# Mutations at the interface of a nanobody and a bacterial DUF4440 protein

The starting design was a nanobody (VHH) modelled against a bacterial DUF4440 domain-containing protein. All structures and effects described here are predictions from models, and none has been tested in the laboratory.

Target sequence: MDDKGEIVELALAWAEAIVSNDAAAIGAFMADEWVIVGPDGATSRADFLALVASGDLAHDAMHGIGDARVETYGATALYTARMLNSGHFRGQAFTADEWTTDVFVRRGTRWHCVLSHVTGAT

Starting nanobody: DVQLVESGGGLVQPGGSLRLSCVASGFNIRIYWMGWVRQAPGKGLEWVSEINPAFIRYYADSVKGRFAISRDNAKNTLYLQMNRLKPEDTAVYYCARGEVERGTFDYAGQGTQVTVSS

Predicted structure:
């Protein structure tokens, strides 16, 4: 499996981990310095996983719409996909249709996500 | 409850082969990094092998080319095929959930003894 194939499979497995709402499973895809950037700013890995662990954030669905774009630049990979997702945040239901870019970095032989950026797909 | 149960260890001559199995319960291995560590008598834990959710396999230099890790997600089972065994492979082998090389695993089994002796 080439680097692009590995990134696609990791991104698919990560979406399933997110829907499992298991903070340890979700965190294994993230580098220590990972952040997610959205309209309200950046959330750290620690803060994101704490929201999952407490149950304040829970997903019940997450899947891609259409094809993903994967580009590799040496030890860096960009994974961009349109993601339909849903769940609850502090008891309030949400549904989101978002363009997500995940930036993966290879350290040694292993890829971990260092940055996720999301924007509404309208 | 999360459980990992290893089996398949035993006594084998140098050059022989063994296949270790690790049956997981209480979770689905599909989305987890899974791996093997070993502990030789009087030594600390040594990372052996790891497989990620994308089926990419990683090996310690000391076992590369001789050992093969695999997973069967339908059976919720992790395997380690060990070929051309050497006396220095003698250890208790543990199955673990997590990024085992980094030592960031949260569960491990009770272990299975592998003894390679002439």
């Amino acid at each position: 499996m080439d680097d692009k194939g590995e990134i696609v499979e990791l991104a698919l497995a990560w979406a399933e981990a997110i829907v499992s709402n298991d903070a340890a499973a979700i965190g294994a895809f993230m580098a220590d310095e990972w952040v997610i950037v959205g309209p309200d700013g950046a959330t750290s890995r620690a803060d994101f996983l704490a929201l999952v662990a407490s149950g304040d954030l829970a997903h019940d669905a997450m899947h891609g719409i259409g094809d993903a774009r994967v580009e590799t630049y040496g030890a860096t990979a960009l994974y961009t996909a349109r993601m339909l997702n849903s769940g609850h945040f502090r008891g309030q239901a949400f549904t989101a249709d978002e363009w997500t870019t995940d930036v993966f970095v290879r350290r040694g032989t292993r890829w971990h996500c260092v940055l996720s950026h999301v924007t509404g797909a309208t | 409850d999360v459980q990992l149960v290893e089996s398949g260890g035993g006594l084998v001559q140098p050059g022989g082969s063994l296949r270790l199995s690790c049956v997981a319960s209480g979770f689905n291995i599909r989305i987890y990094w899974m791996g093997w560590v070993r502990q030789a008598p009087g030594k600390g834990l040594e990372w052996v092998s790891e497989i990620n959710p994308a089926f990419i396999r990683y090996y310690a230099d000391s076992v590369k080319g001789r050992f093969a890790i695999s997973r069967d997600n339908a059976k919720n089972t992790l395997y380690l095929q060990m070929n051309r065994l050497k006396p220095e492979d003698t250890a208790v082998y543990y199955c673990a959930r997590g990024e085992v090389e980094r030592g960031t695993f949260d569960y491990a089994g009770q272990g299975t003894q592998v003894t390679v002796s002439s």

Residues are numbered sequentially along each chain, not by an antibody scheme.

The nanobody sat across a largely helical surface. In its first binding loop (CDR1), R30 formed a salt bridge with target E16, I31 lay against target E16, A17 and A25, Y32 hydrogen-bonded to target D22, and W33 covered target L10, A28 and F29. In CDR2, P53 met target F29, A54 met target E9, and I56 rested on target M1 and E6. Nearby, binder Y58 spanned target E6, T109 and R110. On a target strand, R110 paired with binder E50 and E101, and H112 hydrogen-bonded to binder E99.

Each variant was compared with its parent sequence, the best design up to that point. All mutations were in the binder.

## A54V+Y58D

The double mutation A54V+Y58D was predicted to be deleterious and was not kept. Binder A54 had touched target E9, while Y58 had hydrogen-bonded to target E6 and lain against T109 and R110. The variant could not be placed reliably. Valine may have crowded the helix, or aspartate may have lost the ring's packing and repelled target E6, but the two effects could not be separated.

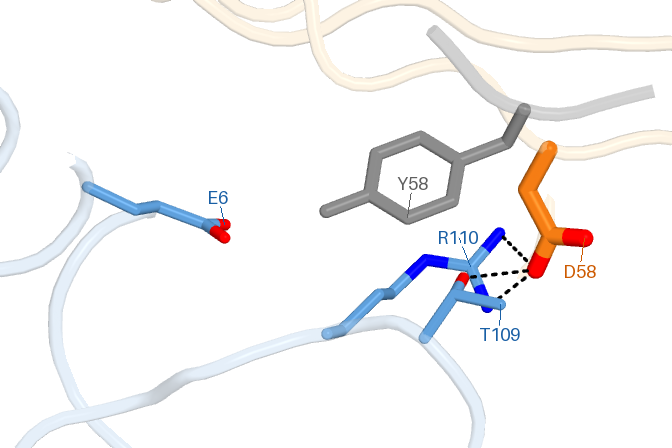
Close-up of Y58D, with the old side chain in gray, the new one in orange and target E6, T109 and R110 in blue. The close-ups each come from a single predicted structure, whose polar contacts are dashed; the description keeps to bonds found in a majority of the models.

## E101Q

Predicted affinity fell with E101Q in CDR3, so the parent sequence stayed. The glutamate had formed a salt bridge with target R110, and the variant had no dependable binding pose. Glutamine is similar in size but uncharged, which suggests that the negative charge mattered.

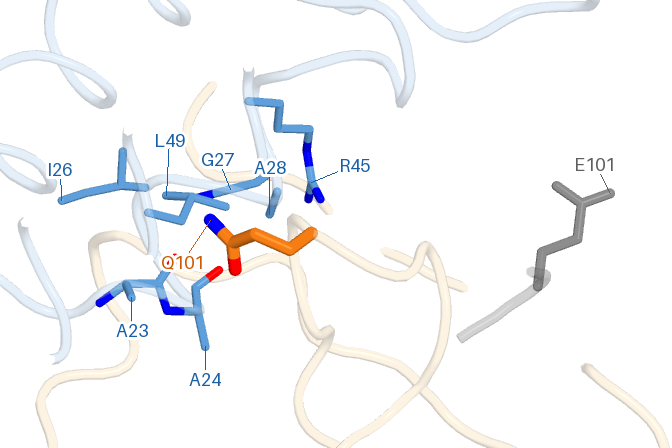
E101Q laid onto the earlier design's pose, with target A23, A24, I26, G27, A28, R45 and L49.

## R30S

R30S was predicted to be neutral and was not adopted. The salt bridge to E16 on the target helix became a hydrogen bond to the same residue. A small polar partner apparently served this glutamate about as well as a charged one.

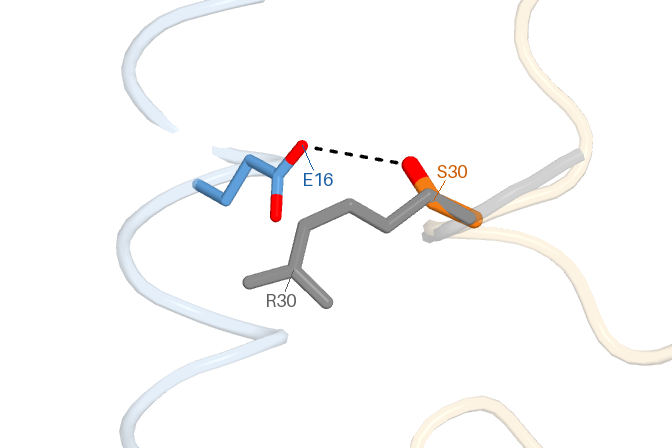
R30S beside target E16.

## P53M

P53M was computed to be unfavorable and was discarded. Proline had rested against target F29, whereas the methionine variant gave no trustworthy pose. The longer side chain may not have fitted, or CDR2 may have needed proline's restraint on its backbone.

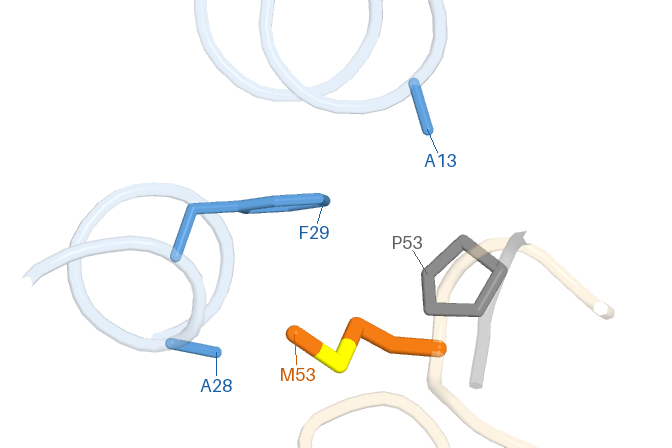
P53M with target A13, A28 and F29.

## I56S

I56S was predicted to stabilize the complex and entered the parent sequence. Isoleucine had leaned on target M1 and E6, while serine made a hydrogen bond to that glutamate. A small hydroxyl group probably suited the carboxylate better than a branched hydrocarbon did.

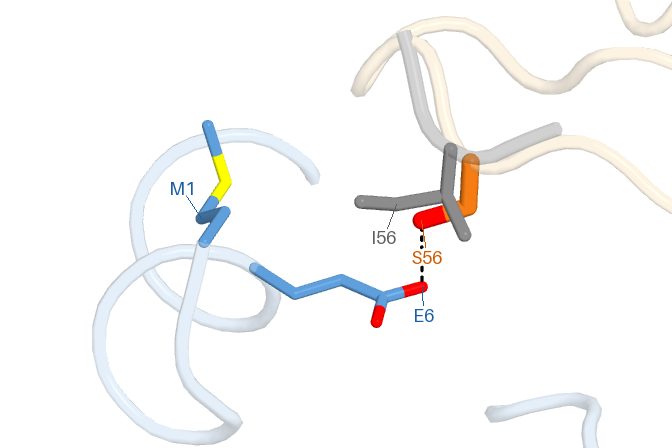
I56S near target M1 and E6.

## Y58F

Y58F was predicted to be harmless, and tyrosine was retained. Removing the hydroxyl cost a hydrogen bond to the backbone of target T109, but phenylalanine still lay against target T109 and R110. The ring thus seemed to supply most of this position's value.

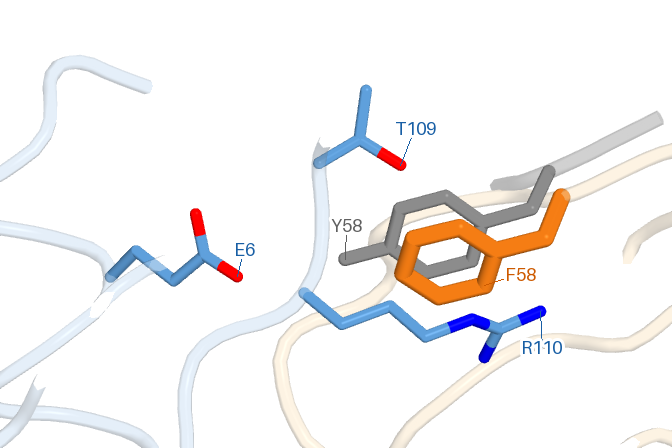
Y58F with target E6, T109 and R110.

## Y32F+E101D

Predicted affinity was essentially unchanged by Y32F+E101D, and neither mutation was carried forward. Binder F32 stayed against target A25 but lost the hydrogen bond to D22. Binder D101 preserved the salt bridge with target R110 and added a hydrogen bond to T109.

Elsewhere, target R110 gained contacts with binder W33 and the G98 backbone while losing one with Y58. Binder P53 reached target L10, and binder E99 lost its hydrogen bond to target H112. These changes may have offset one another, but set beside E101Q the result suggests that charge mattered more than length at position 101.

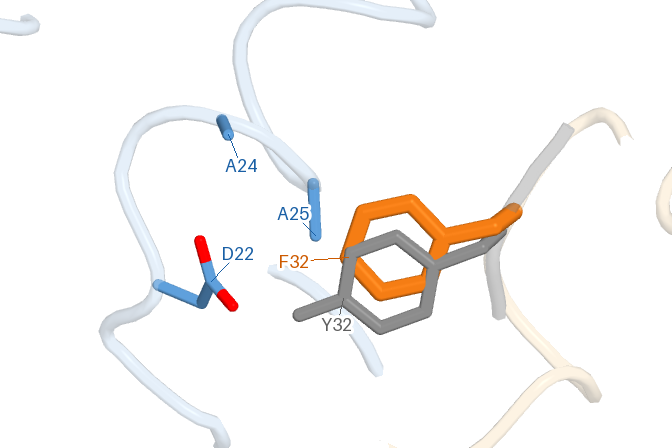
Y32F with target D22, A24 and A25.

## R102N

The CDR3 mutation R102N was predicted to be neutral, leaving the parent sequence unchanged. Arginine had only grazed target H112, and asparagine made no lasting contact, so there was apparently little to lose.

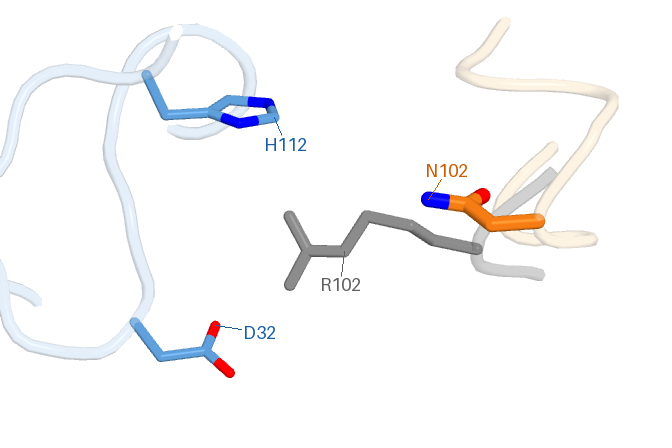
R102N near target D32 and H112.

## N28T+R57T

Together, N28T+R57T were computed to be favorable, and both were carried forward. Neither position, in CDR1 and CDR2 respectively, held a steady contact with the target before or after. The contacts therefore did not explain the gain, and it could not be assigned to either mutation alone.

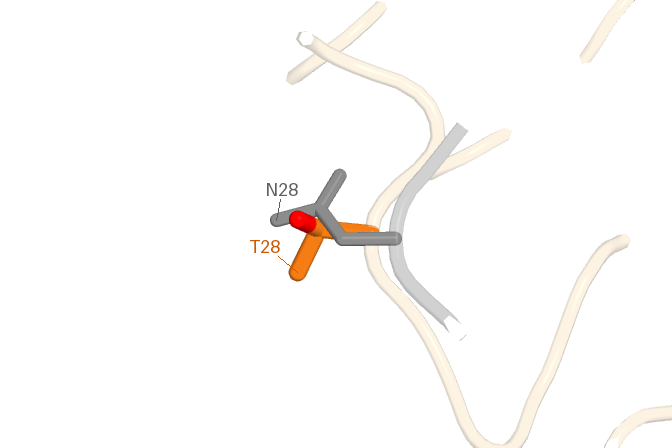
N28T, with no target residue close enough to be drawn.

## S56Y

Predicted affinity fell sharply with S56Y, and serine was kept. Tyrosine gave up the hydrogen bond to target E6 and instead lay against target M1 and E6, much as isoleucine had. All three residues tried here fit the inference that this site preferred a small hydrogen-bonding group to bulk.

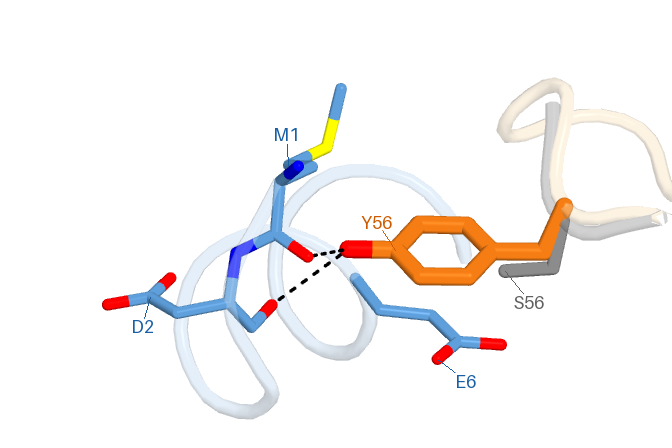
S56Y with target M1, D2 and E6.

## D106V

D106V, late in CDR3, was predicted to be neutral and was not adopted. Aspartate had brushed target A24, and valine had no stable contact. Binder R102 gained hydrogen bonds to target H112 and the backbone of target M30, yet these brought no net predicted benefit.

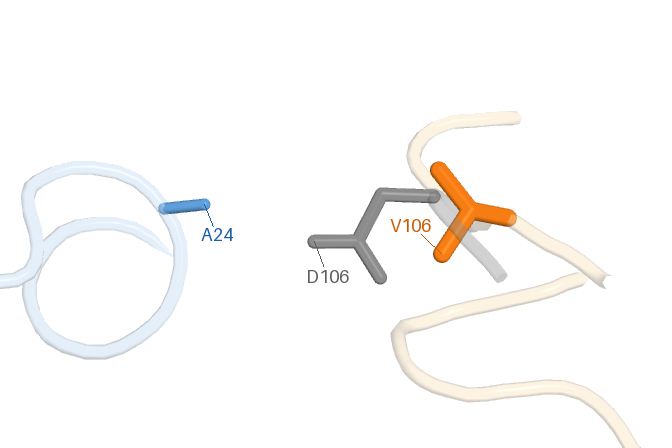
D106V beside target A24.

## Y32T+E50Q

Y32T+E50Q was predicted to destabilize the complex greatly and was rejected. Binder T32 lost the hydrogen bond to target D22 and scarcely reached A25. Binder Q50 kept only a glancing contact with target R110 in place of a salt bridge. A new salt bridge between binder R97 and target D22 did not compensate. Loss of the ring, the charge or both could have been responsible.

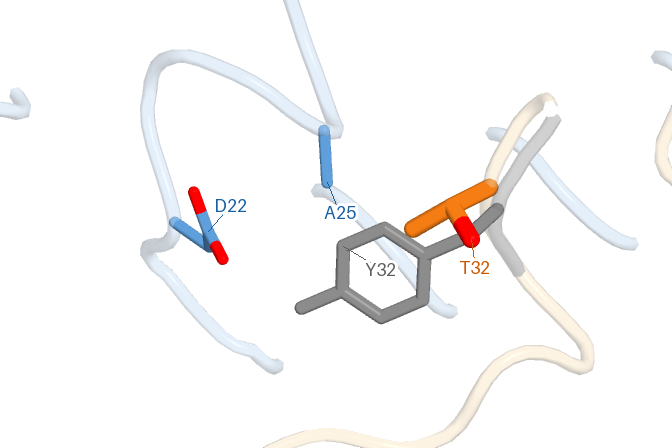
Y32T with target D22 and A25.

## P53M in the N28T+I56S+R57T background

In the updated parent sequence, P53M was predicted to be strongly deleterious, and proline remained. It had nestled against target A13 and F29, and methionine again left the binding pose uncertain. Losses in both backgrounds supported a need for a compact or rigid residue here.

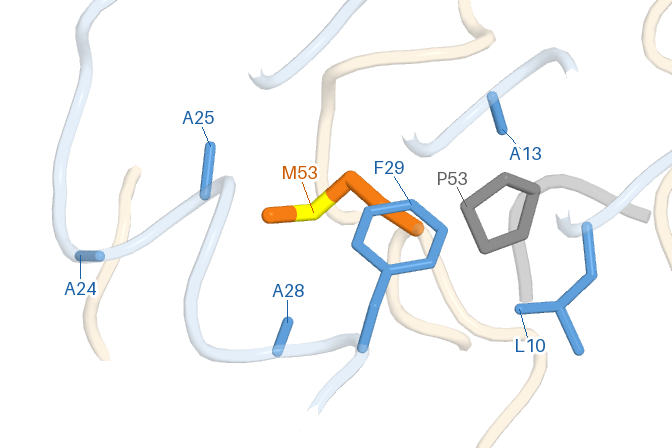
P53M among target L10, A13, A24, A25, A28 and F29.

## E99Y

E99Y was predicted to be harmful and was not retained. Glutamate had hydrogen-bonded to target H112. Tyrosine lay against target H112 and R110 and hydrogen-bonded to the arginine instead, while binder N52 lost its bond to target E6. The added packing apparently could not replace an acidic group beside these strand residues.

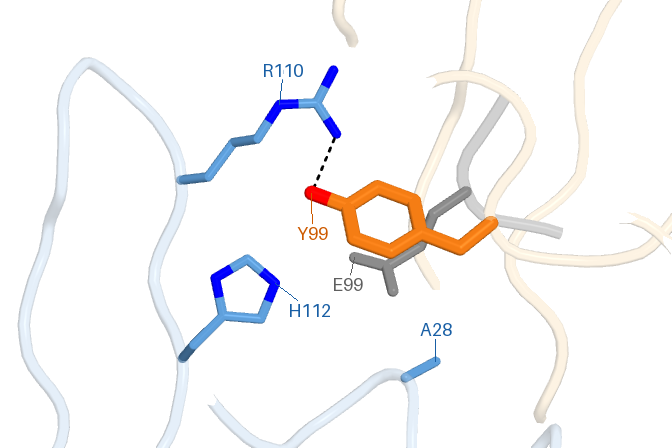
E99Y with target A28, R110 and H112.

## W33S

Predicted affinity rose with W33S, which joined the parent sequence. Tryptophan had covered target L10, A28 and F29, whereas serine made no steady contact, and a salt bridge between binder R102 and target D32 also disappeared. These losses did not account for the improvement. One possibility is that the large indole had hindered the seating of neighboring residues.

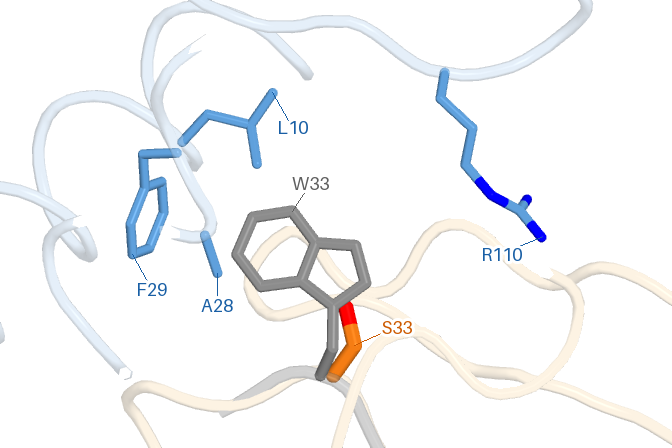
W33S with target L10, A28, F29 and R110.

## F55G

F55G was predicted to be beneficial and was carried forward. Neither residue at this CDR2 position engaged the target steadily, but binder Y32 gained a hydrogen bond to the backbone of target A25. Glycine permits backbone angles that other residues disfavor, so the effect may have come indirectly through loop shape.

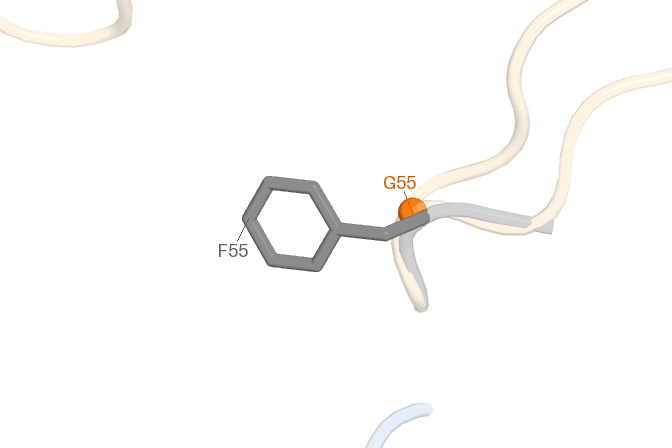
F55G, with no target residue near enough to be shown.

## T28S

T28S left predicted affinity about the same, and threonine stayed. Neither side chain made a persistent target contact, consistent with threonine's extra methyl group mattering little.

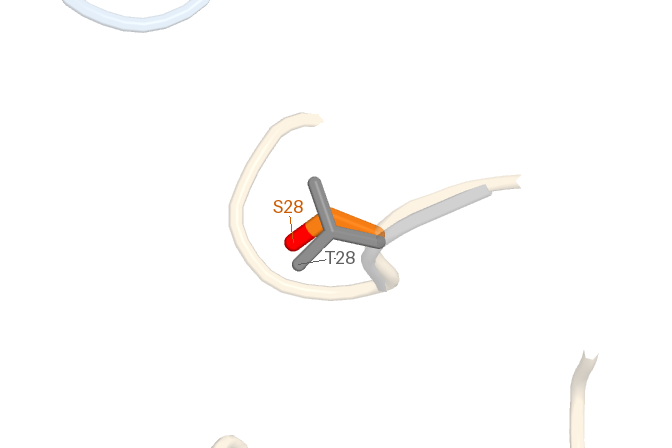
T28S, with no target residue within drawing distance.

## Y58G

Y58G was computed to be unfavorable and was dropped. Tyrosine had hydrogen-bonded to target E6 and the T109 backbone while resting on target T109 and R110. Glycine kept none of these contacts. Since phenylalanine had been tolerated earlier, the missing ring was a likelier cause than the missing hydroxyl.

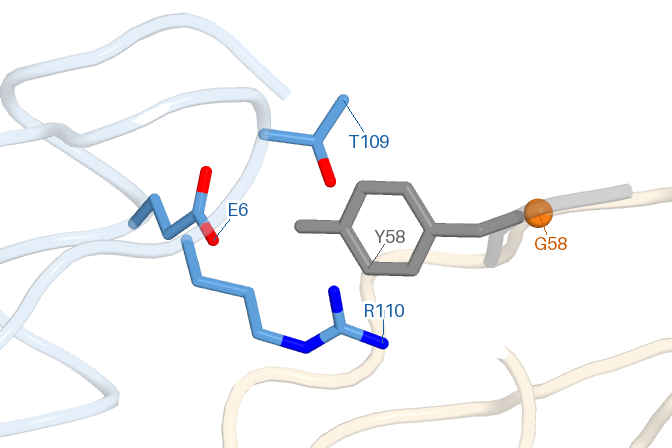
Y58G with target E6, T109 and R110.

## I31Y

I31Y was predicted to be severely harmful, and isoleucine was retained. Tyrosine kept the contacts with target E16, A17 and A25 and extended to S20 and F29. However, binder R30 no longer packed against target E16, and binder Y32 and S56 lost their hydrogen bonds to target D22 and E6, respectively. The larger ring probably acted as a wedge, touching more of the target while displacing other parts of the binder.

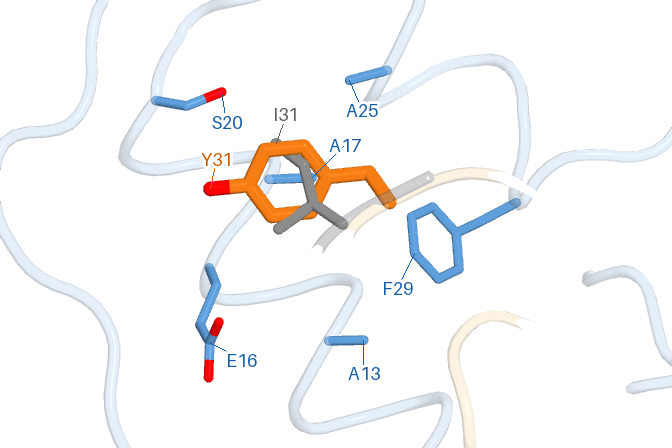
I31Y among target A13, E16, A17, S20, A25 and F29.

## The final design: N28T+W33S+F55G+I56S+R57T

The best design carried N28T+W33S+F55G+I56S+R57T. It was computed to be far more favorable than the starting nanobody, and its interface was predicted with confidence.

Final nanobody: DVQLVESGGGLVQPGGSLRLSCVASGFTIRIYSMGWVRQAPGKGLEWVSEINPAGSTYYADSVKGRFAISRDNAKNTLYLQMNRLKPEDTAVYYCARGEVERGTFDYAGQGTQVTVSS

Of the mutated residues, only S56 contacted the target steadily, joining binder N52 and Y58 in hydrogen bonds to target E6. The rest of the interface was made by residues present from the start.

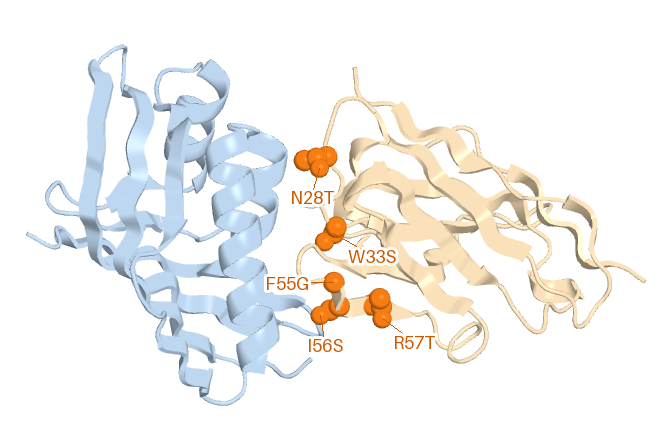
The final complex, with the target in pale blue, the binder in pale orange and the side chains that differ from the start as orange spheres.

## What this target wants from a binder

Against the target helices, the predictions favored modest nonpolar side chains: binder I31 on target E16, A17 and A25, and binder P53 on target L10 and F29, with binder A54 alongside. Target E16 accepted either arginine or serine at binder position 30, while target E6 was best served by a small hydrogen-bond donor at position 56.

Facing the target strand, the predictions favored acidic residues, with binder E50 and E101 at target R110 and binder E99 at target H112. Aromatic rings suited binder position 58, against target T109 and R110, and position 32, against target A25, and their hydroxyls appeared dispensable. The evidence for positions 32 and 50 was less direct because it came only from double mutations.

The changes to avoid were added bulk at binder positions 31, 53 and 56, loss of charge at 99 or 101, and removal of the ring at 58. Small residues were favored at 33 and 55, although neither held a steady contact. On this surface, predicted affinity seemed to depend more on well-matched size and charge than on how much of the target a side chain touched.